The target is a phage protein.

Target sequence: MVTKREVVEKRKKLVSLAKKKVSFNKGDKRVYSPKLCVVCGRPLSSLIINENKYIIIQAHTRYHINDLFIVDACSDITSCYRTLKKKGELEEDVDVKQYQARCEEEKGRLLK

Starting nanobody (VHH), numbered sequentially like the target: EVQLVESGGGLVQAGGSLRLSCVASGIKLHRYGVAWYRQPPGNERDWVATIRYRNTDYADSVKGRFTVSRDNAKNTLYLQMNSLEPEDTATYYCWDLWNLIWGQGTLVTVSS

Predicted complex (target, then binder):
């Protein structure tokens, strides 16, 4: 499972590393292959039966990290959250009390 | 140093099977998102399969024929490919989607 913070950091890393970004809107037919969001796994394209090509079913951004490493991610982060939650893969943010308890527990181990 | 190394590719007749391996060194394969991609000759790189924790996802063209799995003790990702078709001919790549690291690929050629 991943946290919302990890999702934010992943998406920021993609933006930071990409040399080129291309946006795709729903209904775009510029793709001839299945595409999946690298963050949440949501399908971004669907096969058009009888046309041997794919149509974009979810708005996304294609990130060109380099010539060989090109990935896609949902344009809207809330789409990633919703998809991860449906799959049981989204961990809730750390509770402040739980975080404080872990800090106290760790201090106790160091003091013994 | 960090690297992913694919192996197990080769020439196989249509209807045959192959098992690809991807061994990671210098880093643990991320628990959330590791995947297989492939690039057919002269075409764009396509997503094949992803494993995230306990969840697996497959491209429609390989469902029921391919199985992705991982062995965390060996830090290895696998792709079992059955009922291979000439359209499966491609260079297959292992990607750690979260750490943004990929291998150099292993060539699979399926003859009719």
């Amino acid at each position: 499972m991943v946290t919302k913070r990890e999702v934010v950091e992943k998406r920021k890393k993609l933006v930071s590393l990409a040399k080129k970004k291309v946006s795709f809107n729903k209904g775009d037919k510029r793709v001839y292959s299945p595409k999946l969001c690298v963050v949440c796994g949501r399908p971004l394209s669907s096969l058009i039966i009888n046309e041997n090509k794919y149509i974009i079913i979810q708005a996304h951004t294609r990130y060109h990290i380099n010539d060989l490493f090109i990935v896609d991610a949902c344009s809207d982060i809330t789409s990633c959250y919703r998809t991860l939650k449906k799959k049981g893969e989204l961990e809730e943010d750390v509770d402040v009390k739980q975080y404080q308890a872990r800090c106290e527990e760790e201090k106790g181990r160091l003091l013994k | 140093e960090v690297q992913l190394v694919e192996s197990g590719g080769g020439l196989v007749q249509a209807g045959g099977s192959l098992r690809l391996s991807c061994v990671a060194s210098g880093i643990k394969l991320h628990r959330y998102g590791v995947a297989w991609y492939r690039q057919p000759p002269g075409n764009e790189r396509d997503w094949v399969a992803t494993i995230r924790y306990r969840n697996t996802d497959y491209a429609d063209s390989v469902k029921g024929r391919f199985t992705v799995s991982r062995d965390n003790a060996k830090n290895t990702l696998y792709l079992q490919m059955n009922s291979l078709e000439p359209e499966d001919t491609a260079t297959y790549y292992c990607w750690d989607l979260w750490n943004l690291i990929w291998g150099q690929g292993t060539l699979v050629t399926v003859s009719s």

All structures here are models, and computation rather than measurement decides whether a change strengthens, weakens or maintains binding.

The first candidate is R52→W in CDR2, where the arginine lies near the like charge of target K87. The replacement is predicted to be deleterious. No reliable complex emerges, so the cause is uncertain, but the bulky indole may cost more than relieving the repulsion gains.

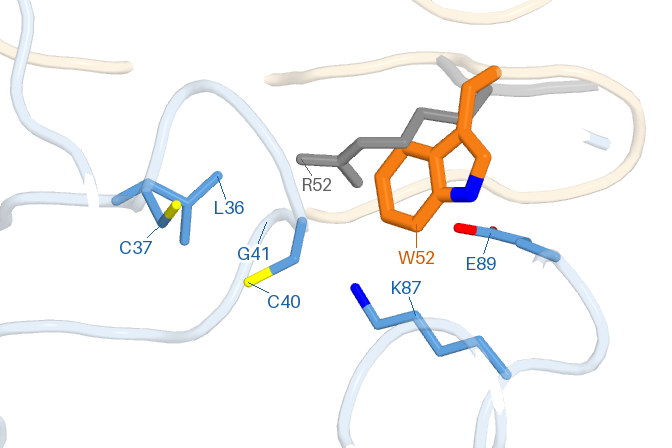
R52→W laid onto the parent's pose near target L36, C40 and K87, with the old side chain gray, the new one orange and target residues blue. In every panel, a dashed line is a polar contact in that particular model; the description keeps to bonds found in a majority of the models.

Y32→F/W98→F alters two aromatics. Y32, in CDR1, rests against target V2, L84 and E89 and hydrogen-bonds to E89, while W98, in CDR3, covers target V2, E6 and K10. Predicted affinity falls, and the binder cannot be placed with confidence. Either the missing hydroxyl or the smaller ring at 98 could be responsible.

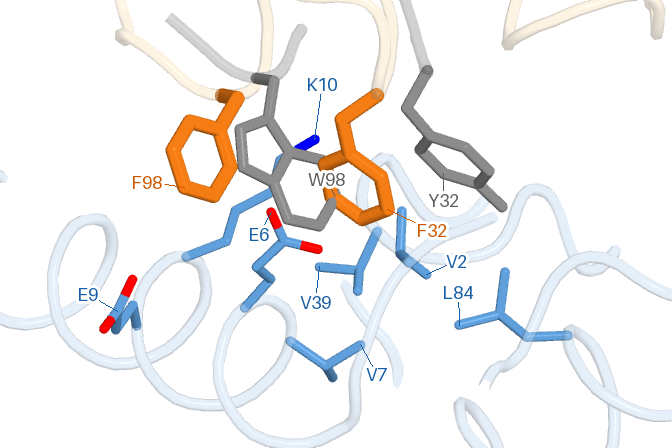
Y32→F/W98→F with target V2, E6, K10 and L84.

L100→Y replaces a CDR3 leucine that lies against target K13, L14 and F69. Predicted binding is improved, and this candidate becomes the parent. The tyrosine keeps those contacts, extends to target K10 and L17, and hydrogen-bonds to K10, including its backbone. Although binder W98 loses its backbone bond to K10, a larger ring with a polar tip seems to suit this helix of leucines and lysines.

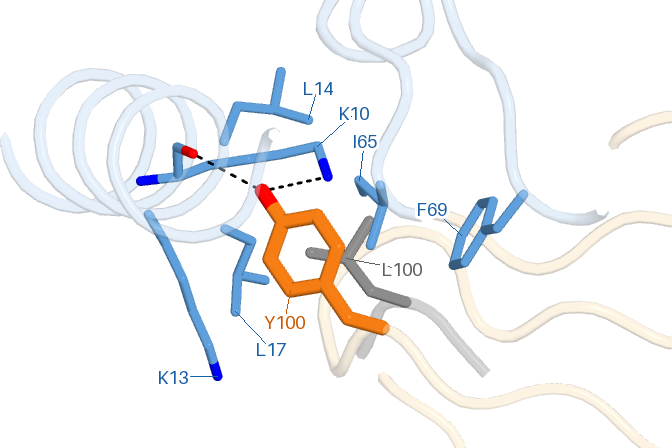
L100→Y with target K10, K13, L14, L17 and F69.

D57→G removes a CDR2 aspartate that forms a salt bridge with target K87. Predicted affinity drops, and the model settles on no dependable pose. Glycine probably gives up the interaction while offering nothing in exchange, and it may also loosen the loop.

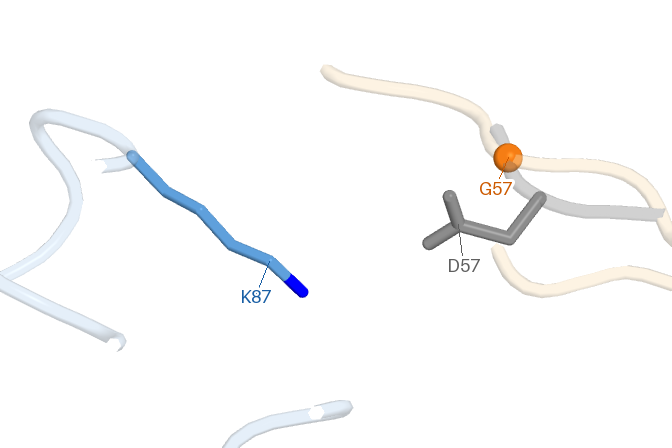
D57→G with target K87.

In Y32→K/L97→M, the tyrosine again starts against target V2, L84 and E89, and L97 in CDR3 bonds to target K10 through its backbone. The pair is predicted to be deleterious and yields no trustworthy structure. Lysine could be a poor substitute for a ring among nonpolar neighbours, but the methionine may contribute too.

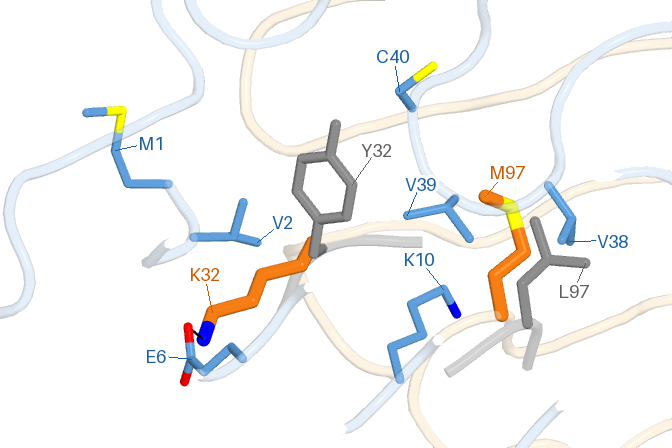
Y32→K/L97→M with target V2, E6, K10 and V38.

Y53→F takes the hydroxyl off a CDR2 tyrosine that leans on target M1. Predicted binding is essentially unchanged, and the parent stays. The phenylalanine touches target M1, V2 and E89. Binder Y32 gains a hydrogen bond to the backbone of target V39, while binder W98 loses touch with that valine. The hydroxyl at 53 appears dispensable in this setting.

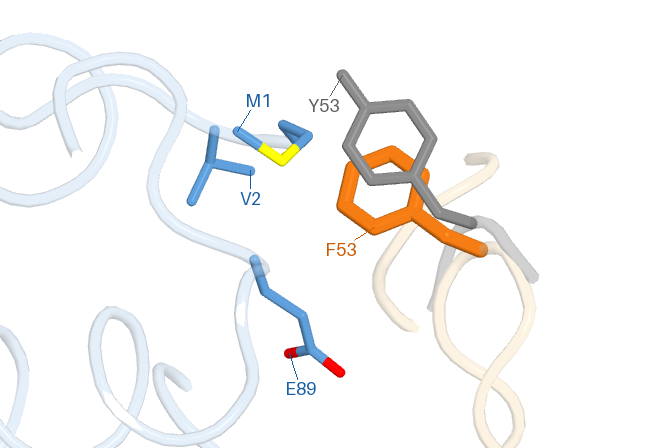
Y53→F with target M1, V2 and E89.

T56→I/W98→F changes a CDR2 threonine with no lasting target contact, along with the tryptophan now spanning target V2, E6, V7, K10 and V39. Predicted affinity falls, with no convincing pose to inspect. Both candidates containing F98 have fared poorly, which casts suspicion on the smaller ring, though neither tests it alone.

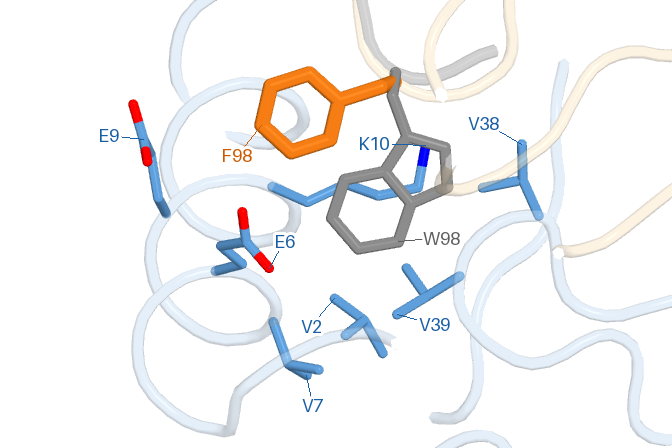
W98→F with target V2, E6, V7, K10 and V39.

W98→L changes that same tryptophan, with the same broad footprint, by itself. Predicted binding is reduced. Leucine reaches only target K10, and binder Y32 loses its hold on target L84 and E89. New framework contacts with target I65 and F69 do not make up for this. The indole's wide surface seems to matter, which also fits the phenylalanine results.

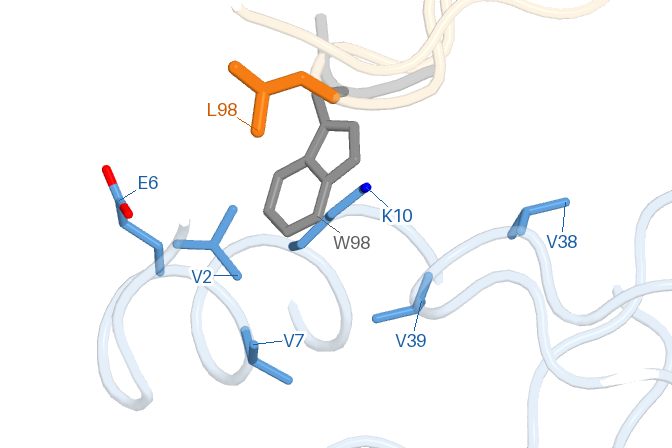
W98→L with target V2, E6, V7, K10 and V39.

R52→L/D57→Y replaces an arginine that in this parent bonds to the backbone of target C37 and V38, and the aspartate paired with target K87. The combination is predicted to be beneficial and is carried forward. L52 meets target C40, while Y57 lies on target L36 and hydrogen-bonds to K87. Binder Y53 picks up target E89, as Y32 lets go of E89 and L84. Nonpolar contact with this target loop plausibly outweighs the lost polar bonds, though the credit cannot be divided here.

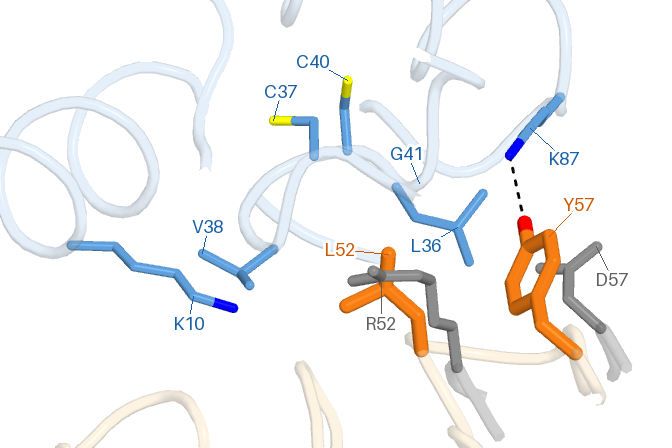
R52→L/D57→Y with target L36, C37, V38, C40 and K87.

T50→I/N55→T concerns two lightly engaged CDR2 residues: T50 has no persistent partner, and N55 only brushes target K87 and E89. Predicted affinity rises, making this the new parent. I50 merely grazes target L36, but T55 hydrogen-bonds to target E89 through both backbone and side chain. In the framework, D46 now bonds to target S33 and forms a salt bridge with K35, and W47 bonds to the backbone of target P34. These polar gains may explain the result, despite binder Y32 and Y100 losing some packing. Neither replacement is tested alone.

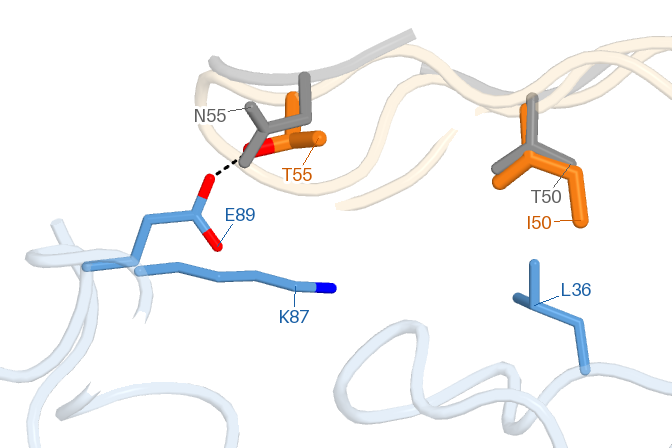
T50→I/N55→T with target L36, K87 and E89.

R31→L/L97→Q replaces the CDR1 arginine that pairs with target E6 and the leucine that sits against target V38. Predicted binding is sharply reduced, and no credible complex is found. Leucine cannot form the salt bridge, and glutamine puts a polar amide beside a valine, so either or both could be costly.

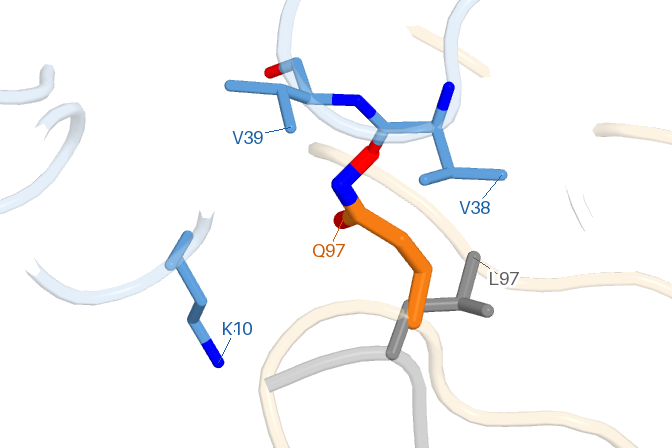
L97→Q with target K10, V38 and V39.

Next comes L52→R/Y53→G. L52 touches target V38 and C40, and Y53 now contacts target V2, L84 and E89 and bonds to the backbone of V39. Predicted affinity falls steeply. The arginine bonds to the backbone of target C37, V38 and V39, but the glycine holds no steady contact, and binder R54 loses target M1 and its backbone bond to E89. Extra hydrogen bonds evidently need not mean a better prediction. The returning charge or a more flexible CDR2 may be to blame.

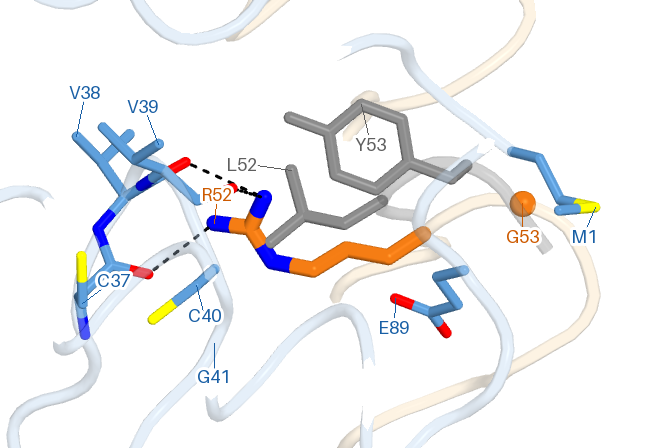
L52→R/Y53→G with target M1, C37, V38, V39, C40 and E89.

Y53→R/Y100→L changes the same CDR2 tyrosine and the CDR3 tyrosine, which bonds to the backbone of target K10 and covers K13, L14, L17 and I65. This is predicted to be strongly deleterious. R53 forms a salt bridge with target E89, but L100 retains only target K13 and L14, and binder L52 and R54 shed contacts. Undoing the earlier gain at 100 probably accounts for part of the loss, leaving the arginine's share unclear.

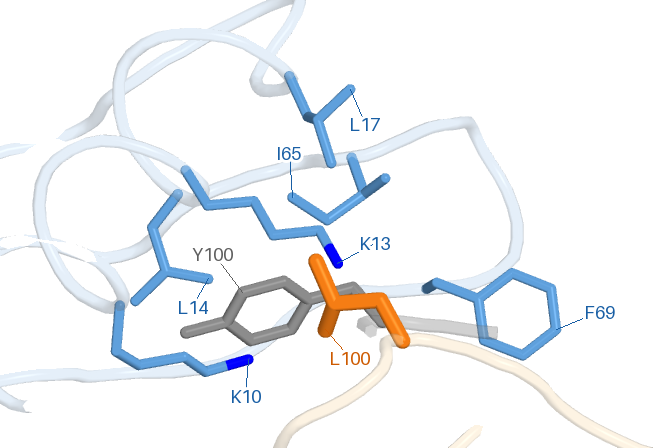
Y100→L with target K10, K13, L14, L17 and I65.

Y53→W enlarges the ring that sits among target V2, V39, L84 and E89. Predicted affinity declines. The tryptophan touches target M1, V2 and E89 but lacks the bond to V39. Binder L52, R54 and Y57 lose packing against target C40, M1 and K87, respectively, suggesting that the extra bulk displaces the surrounding loop.

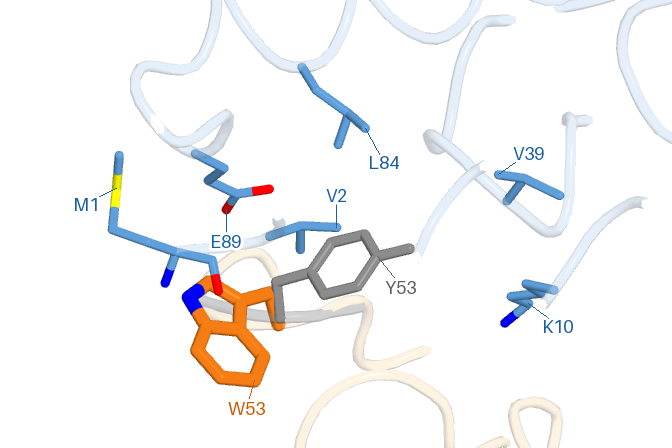
Y53→W with target M1, V2, V39, L84 and E89.

Y53→A trims that tyrosine to a methyl group, removing the ring that meets target V2, L84 and E89 and the hydroxyl that bonds to V39. Predicted binding is improved, and the candidate takes over as parent. Alanine touches only target M1, but binder Y32 now settles against target V2, V7 and K10 and bonds to the V39 backbone. The two tyrosines may have been competing for space. This fits the neutral phenylalanine and the unfavorable tryptophan. Glycine also frees space, but it is more flexible and came paired with R52.

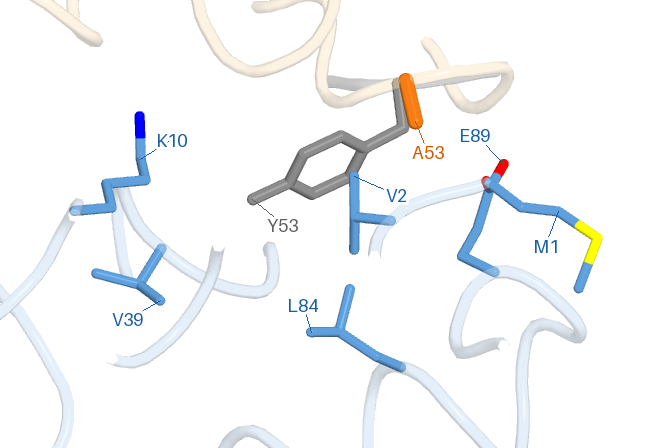
Y53→A with target M1, V2, K10, V39 and E89.

Y32→F/L97→E starts from a tyrosine nestled among target V2, E6, V7, K10 and V39, with its bond to the V39 backbone, and a leucine against target V38 and F69. Both also bond to target K10 through their backbones. The predicted loss of affinity is large, and the pose is too uncertain to interpret. Phenylalanine lacks the hydroxyl, and glutamate would bring a charge into a nonpolar patch, but their effects cannot be separated.

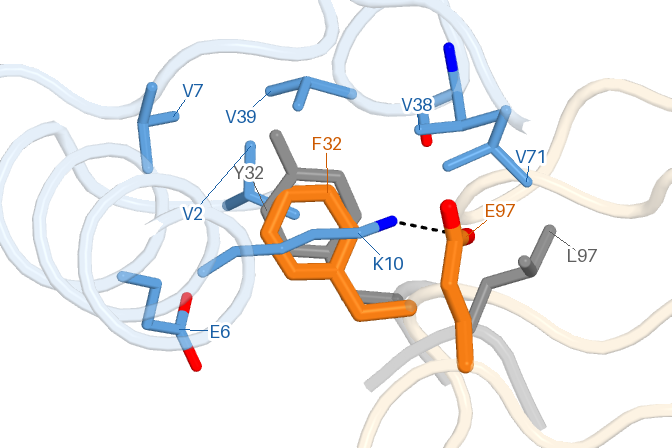
Y32→F/L97→E with target V2, V7, K10, V38 and V39.

Y57→D restores the original aspartate in place of a tyrosine that lies on target L36 and G41 and bonds to the backbone of C40. The reversal is predicted to be highly deleterious, and no reliable arrangement is obtained. Together with the glycine result, this suggests that position 57 benefits from a side chain that reaches the target, and that the ring now offers more than a possible salt bridge to K87.

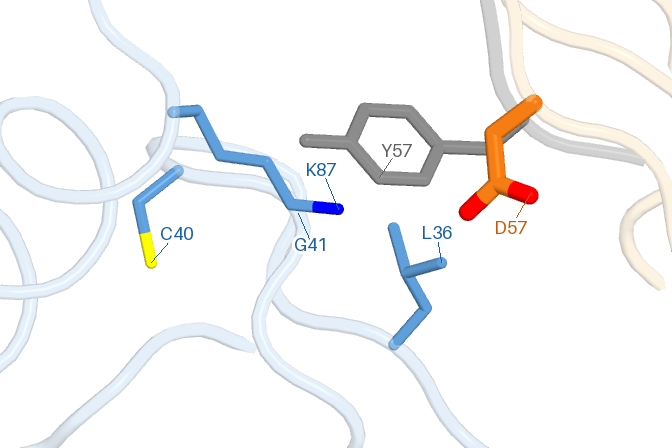
Y57→D laid onto the parent's pose with target L36, C40, G41 and K87.

The best design overall is the Y53→A candidate, which carries T50→I/R52→L/Y53→A/N55→T/D57→Y/L100→Y. Its interface is modelled with confidence, and its predicted binding is much better than that of the starting nanobody.

Final sequence: EVQLVESGGGLVQAGGSLRLSCVASGIKLHRYGVAWYRQPPGNERDWVAIILARTTYYADSVKGRFTVSRDNAKNTLYLQMNSLEPEDTATYYCWDLWNYIWGQGTLVTVSS

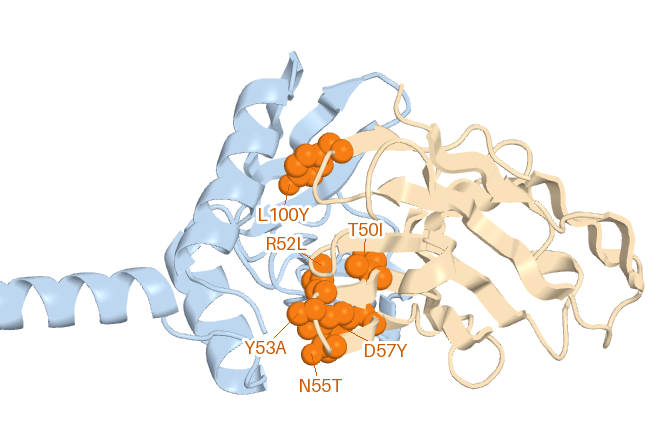
The whole final complex, with the target pale blue, the binder pale orange and the side chains that differ from the start as orange spheres.

Against this target, the predictions favor large aromatics along the N-terminal helix: binder W98 over target E6, E9 and K10, and Y100 reaching K13, L14 and L17 while bonding to the K10 backbone. They also favor keeping Y32 near target V2, V7 and V39, R31 paired with target E6, and nonpolar L97 against target V38 and F69, although those positions were only changed in pairs. Binder W95 and W102, never varied, add further aromatic cover on target F69.

On the target loop from L36 to G41, the predictions favor a tyrosine at binder position 57, accompanied by a moderately sized nonpolar residue such as leucine at 52. Position 53 does best with alanine, apparently by leaving room for Y32. Polar partners complete the modelled interface, with binder R54 and T55 engaging target E89 and binder D46 engaging target K35.

The predictions argue against shrinking the side chains at 57, 98 or 100 and against tryptophan at 52 or 53. Less certainly, they disfavor glycine or arginine at 53, a polar or charged residue at 97, and giving up the tyrosine at 32.